Client: The site I want to cover mixes small hydrophobic side chains with charges of both signs, so a binder has to bury the former without stranding the latter. The target is an anaerobic, typically selenocysteine-containing protein from Methylobacteriaceae, possibly just one domain of it.

Target sequence: MPRRSTRLRIPAVLLAAVTGLALPAAAQAQGQGKPLPPPASDAMPSIELTVEMRDGHPVCLPMELRLPADTNVALNVVSRADQPVTITMPGQFENGRVLHADGDLVHVASEKGYTVKREGRGQLRLRTVSAGEKSFACTGANSRSNPSEGKVILTPPAG

My starting minibinder, 94 residues long: DKNDLLAVEIKVGDNLYLIFIENDDGKLHVYVRSKKGETSSPIEELAEEFKKMSFDEIKENVVDEVKEFLKNDEEYKDFDAEIQVEVADDDDDQ

Backbone model:
Amino acid sequence: MPRRSTRLRIPAVLLAAVTGLALPAAAQAQGQGKPLPPPASDAMPSIELTVEMRDGHPVCLPMELRLPADTNVALNVVSRADQPVTITMPGQFENGRVLHADGDLVHVASEKGYTVKREGRGQLRLRTVSAGEKSFACTGANSRSNPSEGKVILTPPAG
Amino acid sequence: DKNDLLAVEIKVGDNLYLIFIENDDGKLHVYVRSKKGETSSPIEELAEEFKKMSFDEIKENVVDEVKEFLKNDEEYKDFDAEIQVEVADDDDDQ
């Protein structure tokens, strides 16, 4: 390798920071200038999502994930996979709907997903999206991994 | 209890690369994913260099290491890179 730093004149700021982002990263996770409405229920149920290896390939269970809509949920992610797995849930992991992330999880903004460490666990506190059926996907860490697909079924809270 | 997972998102030219780094009691596992399904040789070389570092060294230096690597690479030296780093953190930042 050539000698490090001999031709380097790096501005003091990261490129992303130079673009004039005034908000902390946590504030950007709250959604762009619109607070979420109050949750439809005072309950915050815990729901589990488990990542397993099947035939050399990660899958997420249950494949039909049931959540109450428009309310707060604690999504507990438990991985038994031998690699990091990215959980992608369109609409759900953006616009300020991830209230808190804890444990072996990292946000992957470019994929609108969260990645759980191999054999790791974590929790996402979410404000769930509106009622309906949505898809979600789980993708292994390598370049050619085919996603395992599932459904998210969101139903209005009882009331 | 563990601050043991790191994701590095690298946008350079028309390419988006993800590097995942896991710390398993001092042993690093490094994974590379490309949005287009293939990784390039320079990004694979960068991932191999990360395997020679400790997890804490990567956390503290990753942005500068990626920038320097790309500036010295014939394929990427003329592109501006956008680099985002996310760390799995056991802090309860609410």

Consultant: Every structure and outcome here is computed, and none is measured. The binder meets the site with its strands: L5, A7, L18 and F20 cover the target's V106, V108 and T115, while E9, E22, Y31 and R33 reach the surrounding residues. Each mutant is compared with the parent, meaning the best design so far.

Client: Is the L16R, N72H mutant predicted to be the better binder?

Consultant: No, it is predicted to be comparable, so the parent stays. L16, on the binder's second strand, rests against the target's S110, whereas arginine finds no steady partner. Position 72, on the second helix, has none with either residue. A backbone hydrogen bond appears between binder V32 and target S143, so the lost contact may be either minor or offset.

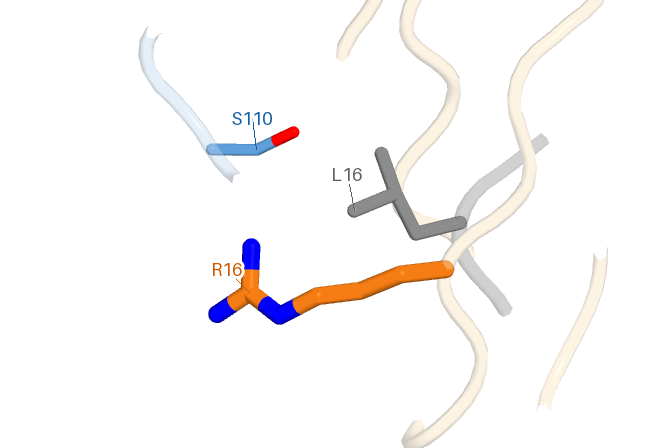
L16R beside target S110, with the old side chain in gray, the new one in orange and the target's residues in blue. Dashes in these pictures mark polar contacts in a single prediction; the text follows the consensus of the predictions, so the two can differ.

Client: Is E9L with R33Y worth synthesizing if my goal is tighter binding?

Consultant: No, it is predicted to bind far worse. E9, on the first strand, hydrogen-bonds to the target's A109 backbone and S110; leucine merely leans on S110. R33, on the third strand, forms a salt bridge with target E111 and hydrogen-bonds to T86 and the G140 backbone. Tyrosine instead lies against target R144 in a shifted pose. Losing these polar links probably explains the drop, though the two mutations cannot be separated.

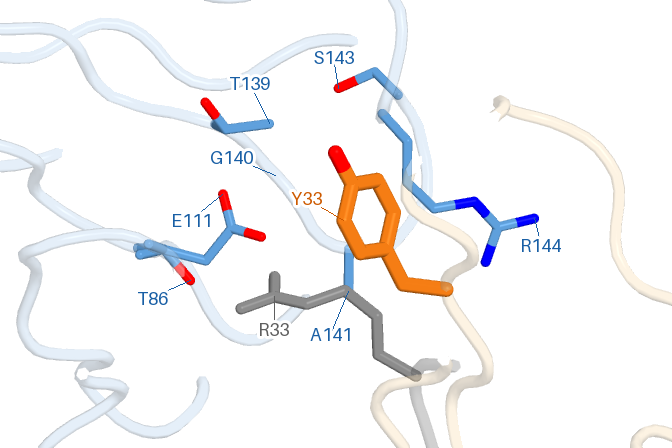
R33Y among target residues including T86, E111, G140 and R144.

Client: Pick the word for binding with L18F and E68I: stronger or weaker?

Consultant: Neither; the prediction is about equal. On the second strand, phenylalanine covers the target's V108 and E111 just as leucine does, and helical position 68 has no lasting contact. The binder shifts, bringing R33 against target S143 but costing A7 and E9 some contacts. Neither mutation is kept.

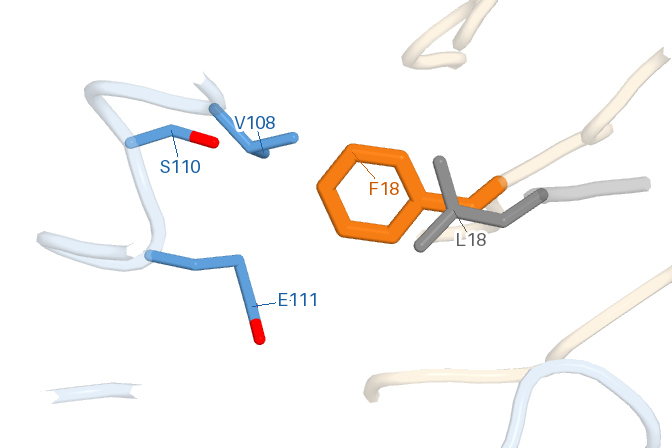
L18F with target V108, S110 and E111.

Client: Does L16Y with E49L leave binding intact?

Consultant: Yes, predicted binding is essentially untouched, and the parent stays. Tyrosine keeps the contact with target S110 and reaches E111, which binder L18 releases as the pose moves. Position 49, on the first helix, has no steady partner before or after. With both arginine and tyrosine tolerated, position 16 looks permissive.

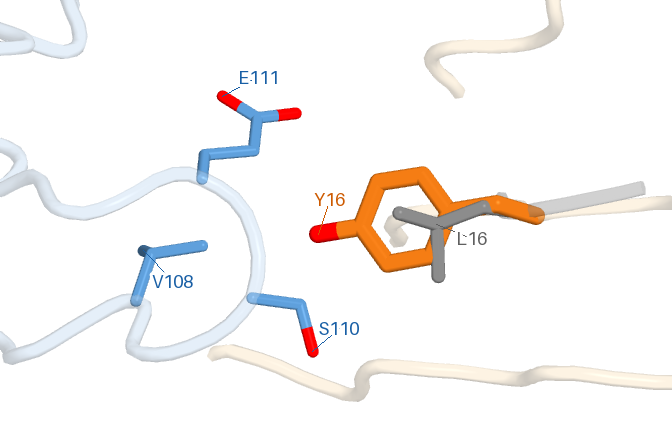
L16Y near target V108, S110 and E111, with the old binder laid onto the new pose.

Client: Do D64E and A88V make this a better or a worse binder?

Consultant: A far worse one, by prediction. A88, on the fourth strand, sits against the target's D104, while valine only grazes V106 in a shifted pose. Position 64, on the second helix, makes no steady contact either way. The branched valine may fit poorly where alanine sits close, but this pair alone cannot establish that.

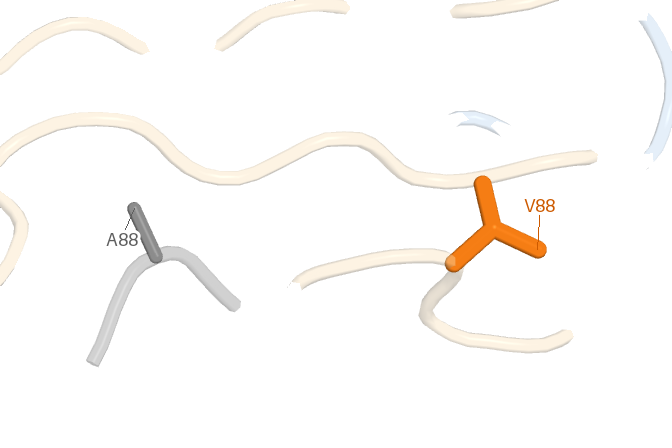
A88V, with the old binder laid onto the new pose and no target residue close enough to draw.

Client: Is the D24K, D90S mutant predicted to be the better binder?

Consultant: Yes, it is predicted to be better, and it becomes the parent. D24, on the second strand, only brushes target K117, whereas lysine lies against R118. In a loop, position 90 trades a glancing contact with target D102 for one with K117. As the binder resettles, its E22 forms a salt bridge with R118, N3 takes over the hydrogen bond to that residue's backbone, and L5 reaches target P84. The gain may come from this repositioning, and neither mutation can be credited alone.

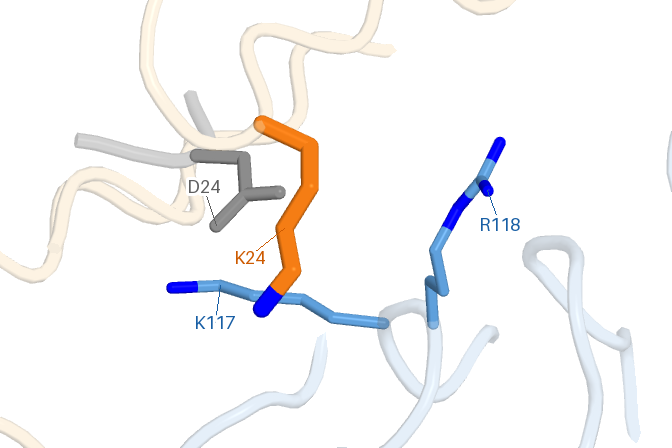
D24K with target K117 and R118.

Client: Is E22D with A88V worth making for tighter binding?

Consultant: No, it is expected to bind far worse. On the second strand, aspartate keeps glutamate's contact with target P84 and its salt bridge with R118. In this parent, however, A88 makes a backbone hydrogen bond to target K117, which valine loses, and binder N3 loses its bond to R118. Both mutants containing A88V fare badly, which casts suspicion on the valine.

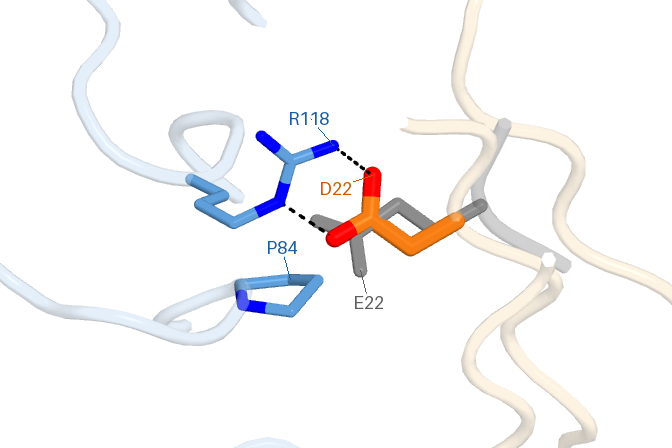
E22D with target P84 and R118.

Client: Stronger or weaker with Y31L and S34I?

Consultant: Much weaker, in the prediction. Both lie on the third strand. Y31 rests on the target's P84, A141 and N142 and hydrogen-bonds to R118. Leucine, shorter and without a hydroxyl, keeps only A141 and N142. Isoleucine gives up serine's faint contact with target S143. The tyrosine seems the larger loss, though it is not tested alone.

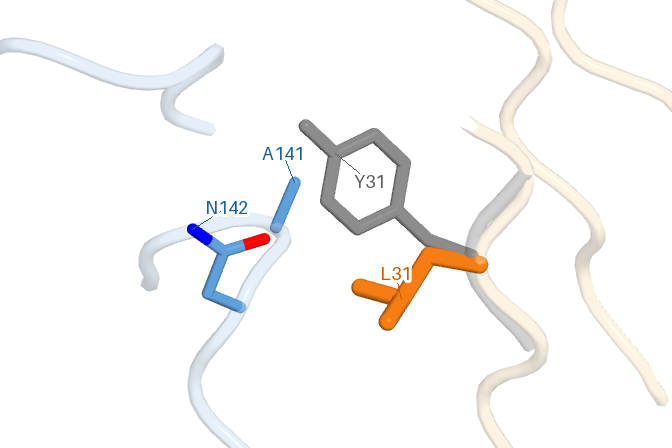
Y31L near target A141 and N142, with the old binder laid onto the new pose.

Client: Does N3E with R33F leave binding intact?

Consultant: No, it severely impairs predicted binding. On the first strand, glutamate keeps N3's backbone hydrogen bond to target K117 but loses the bond to R118. Phenylalanine cannot reproduce R33's polar links to target T86, E111 and G140, and lies against R144, as tyrosine does. Binder K35 picks up a salt bridge with E111, apparently too little to compensate.

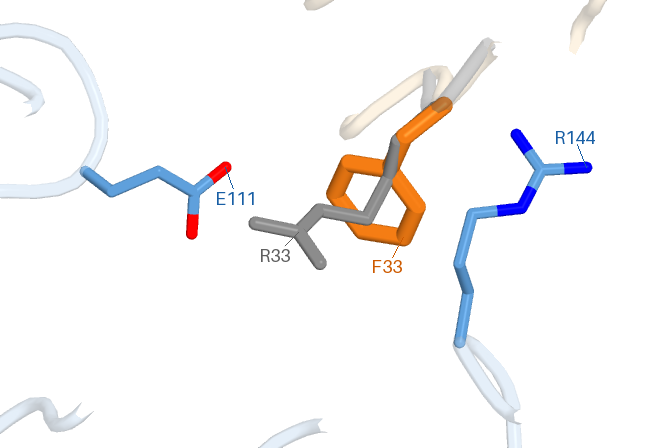
R33F near target E111 and R144, with the old binder laid onto the new pose.

Client: Would you judge E86L with D93E a better or a worse binder?

Consultant: A far worse binder, as modelled. E86, on the fourth strand, lies against target H107, while leucine only skims V106, H107 and V108. The pose shifts, and binder N3 and A88 both lose their backbone hydrogen bonds to target K117. Loop position 93 has no steady contact either way, so the leucine is the likelier cause.

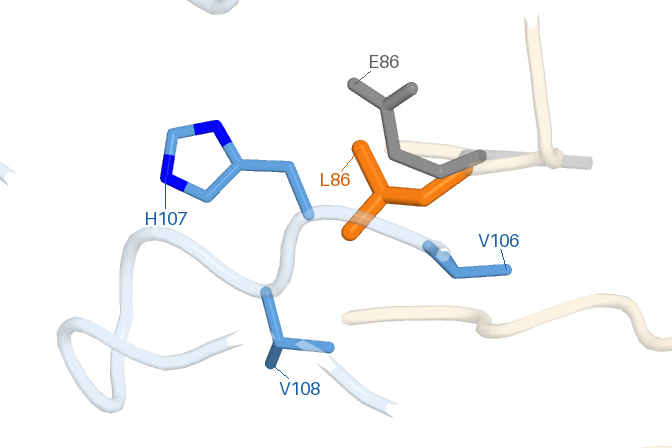
E86L near target V106, H107 and V108, with the old binder laid onto the new pose.

Client: Is N3W with R33F predicted to beat the parent?

Consultant: No, it is predicted to be far worse. The mutant cannot be placed reliably on the target, so its contacts are unknown. It removes the side chains that bond to target R118, T86, E111 and G140. Every aromatic replacement of R33 accompanies a large drop, suggesting that arginine's charge and hydrogen bonds matter, although each comes with a second mutation.

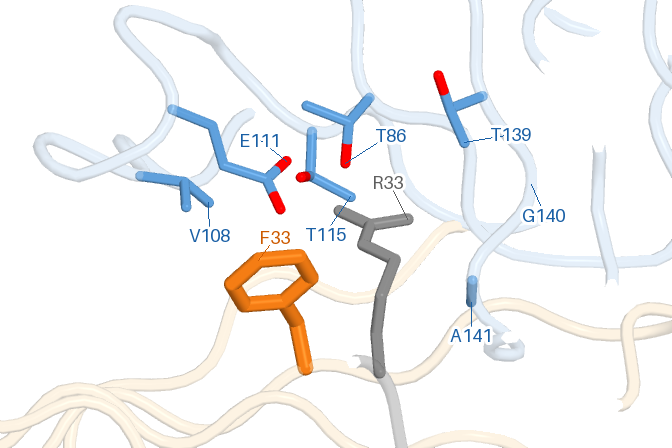
R33F laid onto the earlier design's pose, among target residues including T86, E111 and G140.

Client: Should I synthesize E22D with D93E if I want tighter binding?

Consultant: No, the prediction is worse binding. The shorter aspartate still touches target P84 and R118, and bonds to the R118 backbone, but its salt bridge moves to K117. Binder N3 loses its bond to R118, and L5 leaves P84. Position 93 again has no steady partner. Both E22D mutants decline, so glutamate's extra reach may help hold the surrounding contacts in place.

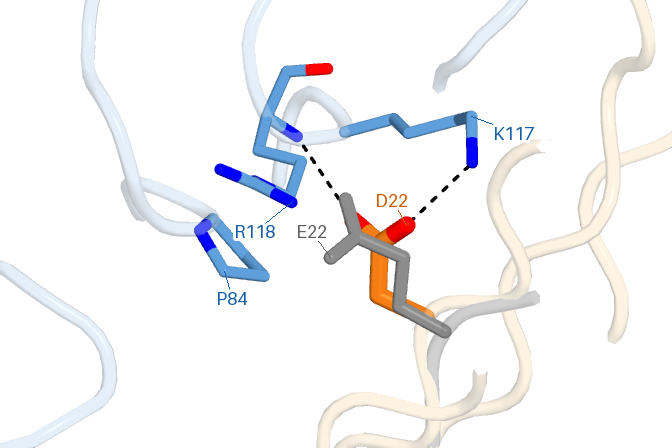
E22D near target P84, K117 and R118, with the old binder laid onto the new pose.

Client: Which word fits L5Y with F20I: stronger or weaker?

Consultant: Weaker, and by a large predicted margin. In the parent, first-strand L5 covers the target's P84, V106, T115 and K117, while second-strand F20 covers V108, T115 and A141. No trustworthy pose emerges for the mutant. Tyrosine might crowd this patch, or isoleucine might leave a gap, but both are conjecture.

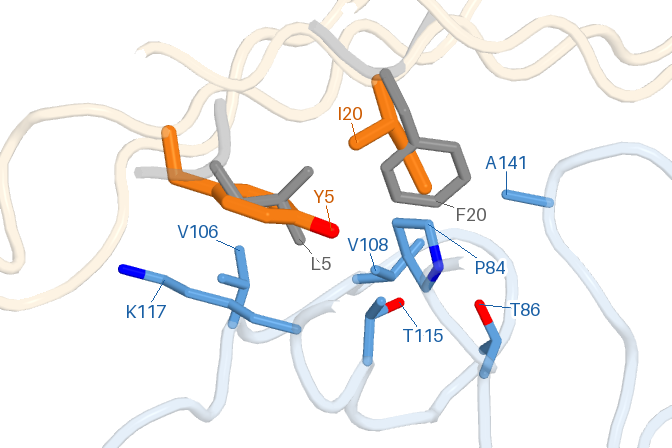
L5Y and F20I with target residues including P84, V106, V108 and T115.

Client: Do F69V and E86S leave binding intact?

Consultant: Yes, and predicted binding improves, so both are carried into a new parent. Where E86 only rests against target H107, serine hydrogen-bonds to its backbone. A small polar side chain may suit this strand better than long glutamate or nonpolar leucine. Position 69, on the second helix, has no steady target contact, but the pose shifts and F69V could contribute indirectly.

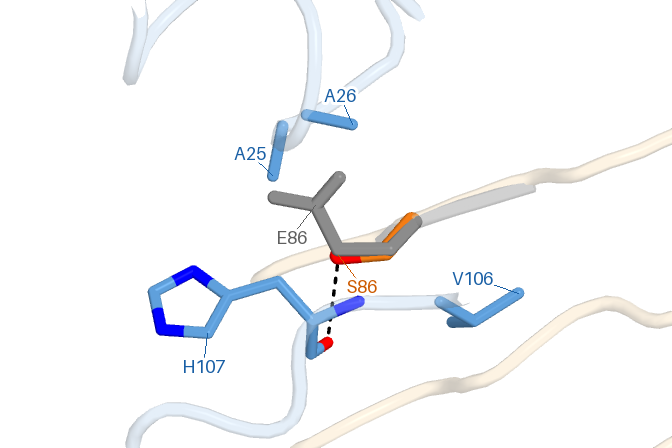
E86S near target A25, A26, V106 and H107, with the old binder laid onto the new pose.

Client: Does E9W with V85F turn this into a better or a worse binder?

Consultant: A far worse one, according to the prediction, with no dependable placement on the target. Tryptophan removes the carboxylate that hydrogen-bonds to the target's A109 and S110. V85, on the fourth strand, has no steady target contact, though enlarging it might disturb the binder itself. Together with the E9L mutant, this suggests that the target's loop favors a hydrogen-bond acceptor.

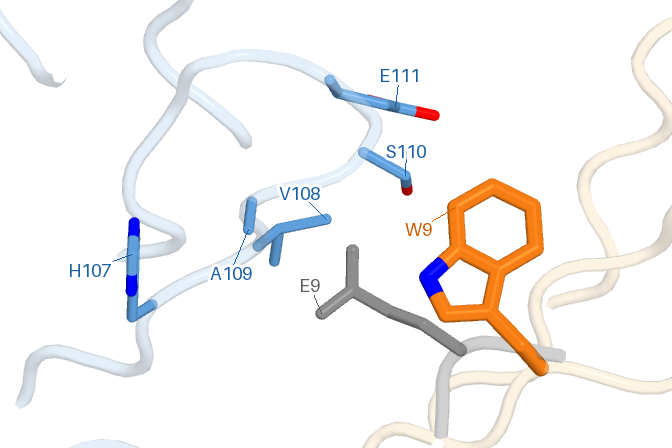
E9W laid onto the earlier design's pose, beside target residues H107 through E111.

Client: Is the K24Y, D64E mutant predicted to bind better?

Consultant: No, it is predicted to be comparable, and the parent stays. Tyrosine lies against target R118 as lysine does, so position 24 seems not to need a positive charge. D64 touches target A16 in this parent, and glutamate loses that contact at no evident cost. That tolerance points further toward A88V as the trouble in the earlier D64E, A88V mutant.

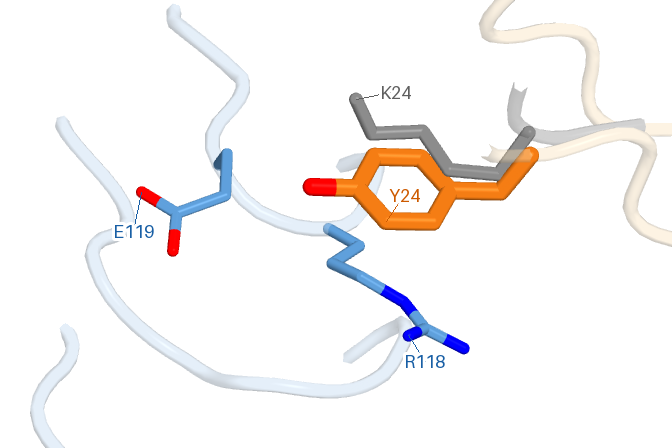
K24Y with target R118 and E119.

Client: Which design is best overall?

Consultant: The one carrying D24K, F69V, E86S and D90S. It is predicted to bind better than the start, and its interface is modelled with confidence.

Its sequence: DKNDLLAVEIKVGDNLYLIFIENKDGKLHVYVRSKKGETSSPIEELAEEFKKMSFDEIKENVVDEVKEVLKNDEEYKDFDAEIQVSVADSDDDQ

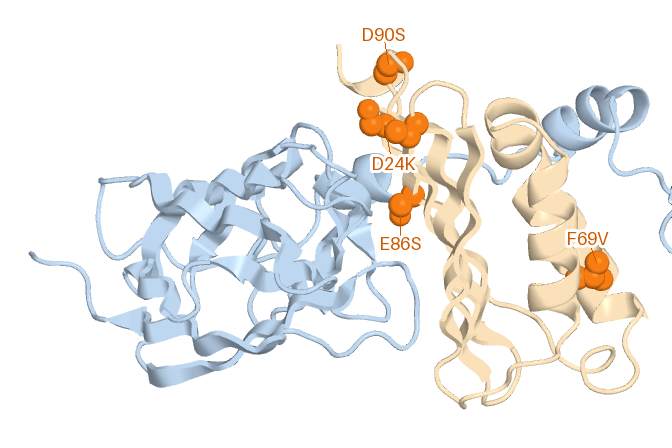
The whole final complex, with the target in pale blue, the binder in pale orange and the side chains that differ from the start as orange spheres.

Client: What does this target want from a binder?

Consultant: The predictions favor a hydrophobic strand surface bordered by well-placed polar groups, though paired mutations make each assignment an inference. Binder L5, L18 and F20 cover the patch around target V106, V108 and T115. Around them, the favored choices are glutamate at 9 for the target's A109 and S110, arginine at 33 for T86, E111 and G140, and glutamate at 22 with tyrosine at 31 for P84 and R118. Small residues suit the fourth strand, where S86 bonds to target H107 and A88 joins N3 in holding target K117.

Binder positions 16, 18 and 24 tolerate some variety. The predictions argue against replacing the polar anchors with hydrophobic or aromatic residues, shortening E22, reshaping L5 and F20 together, or putting branched hydrophobic side chains at 86 and 88.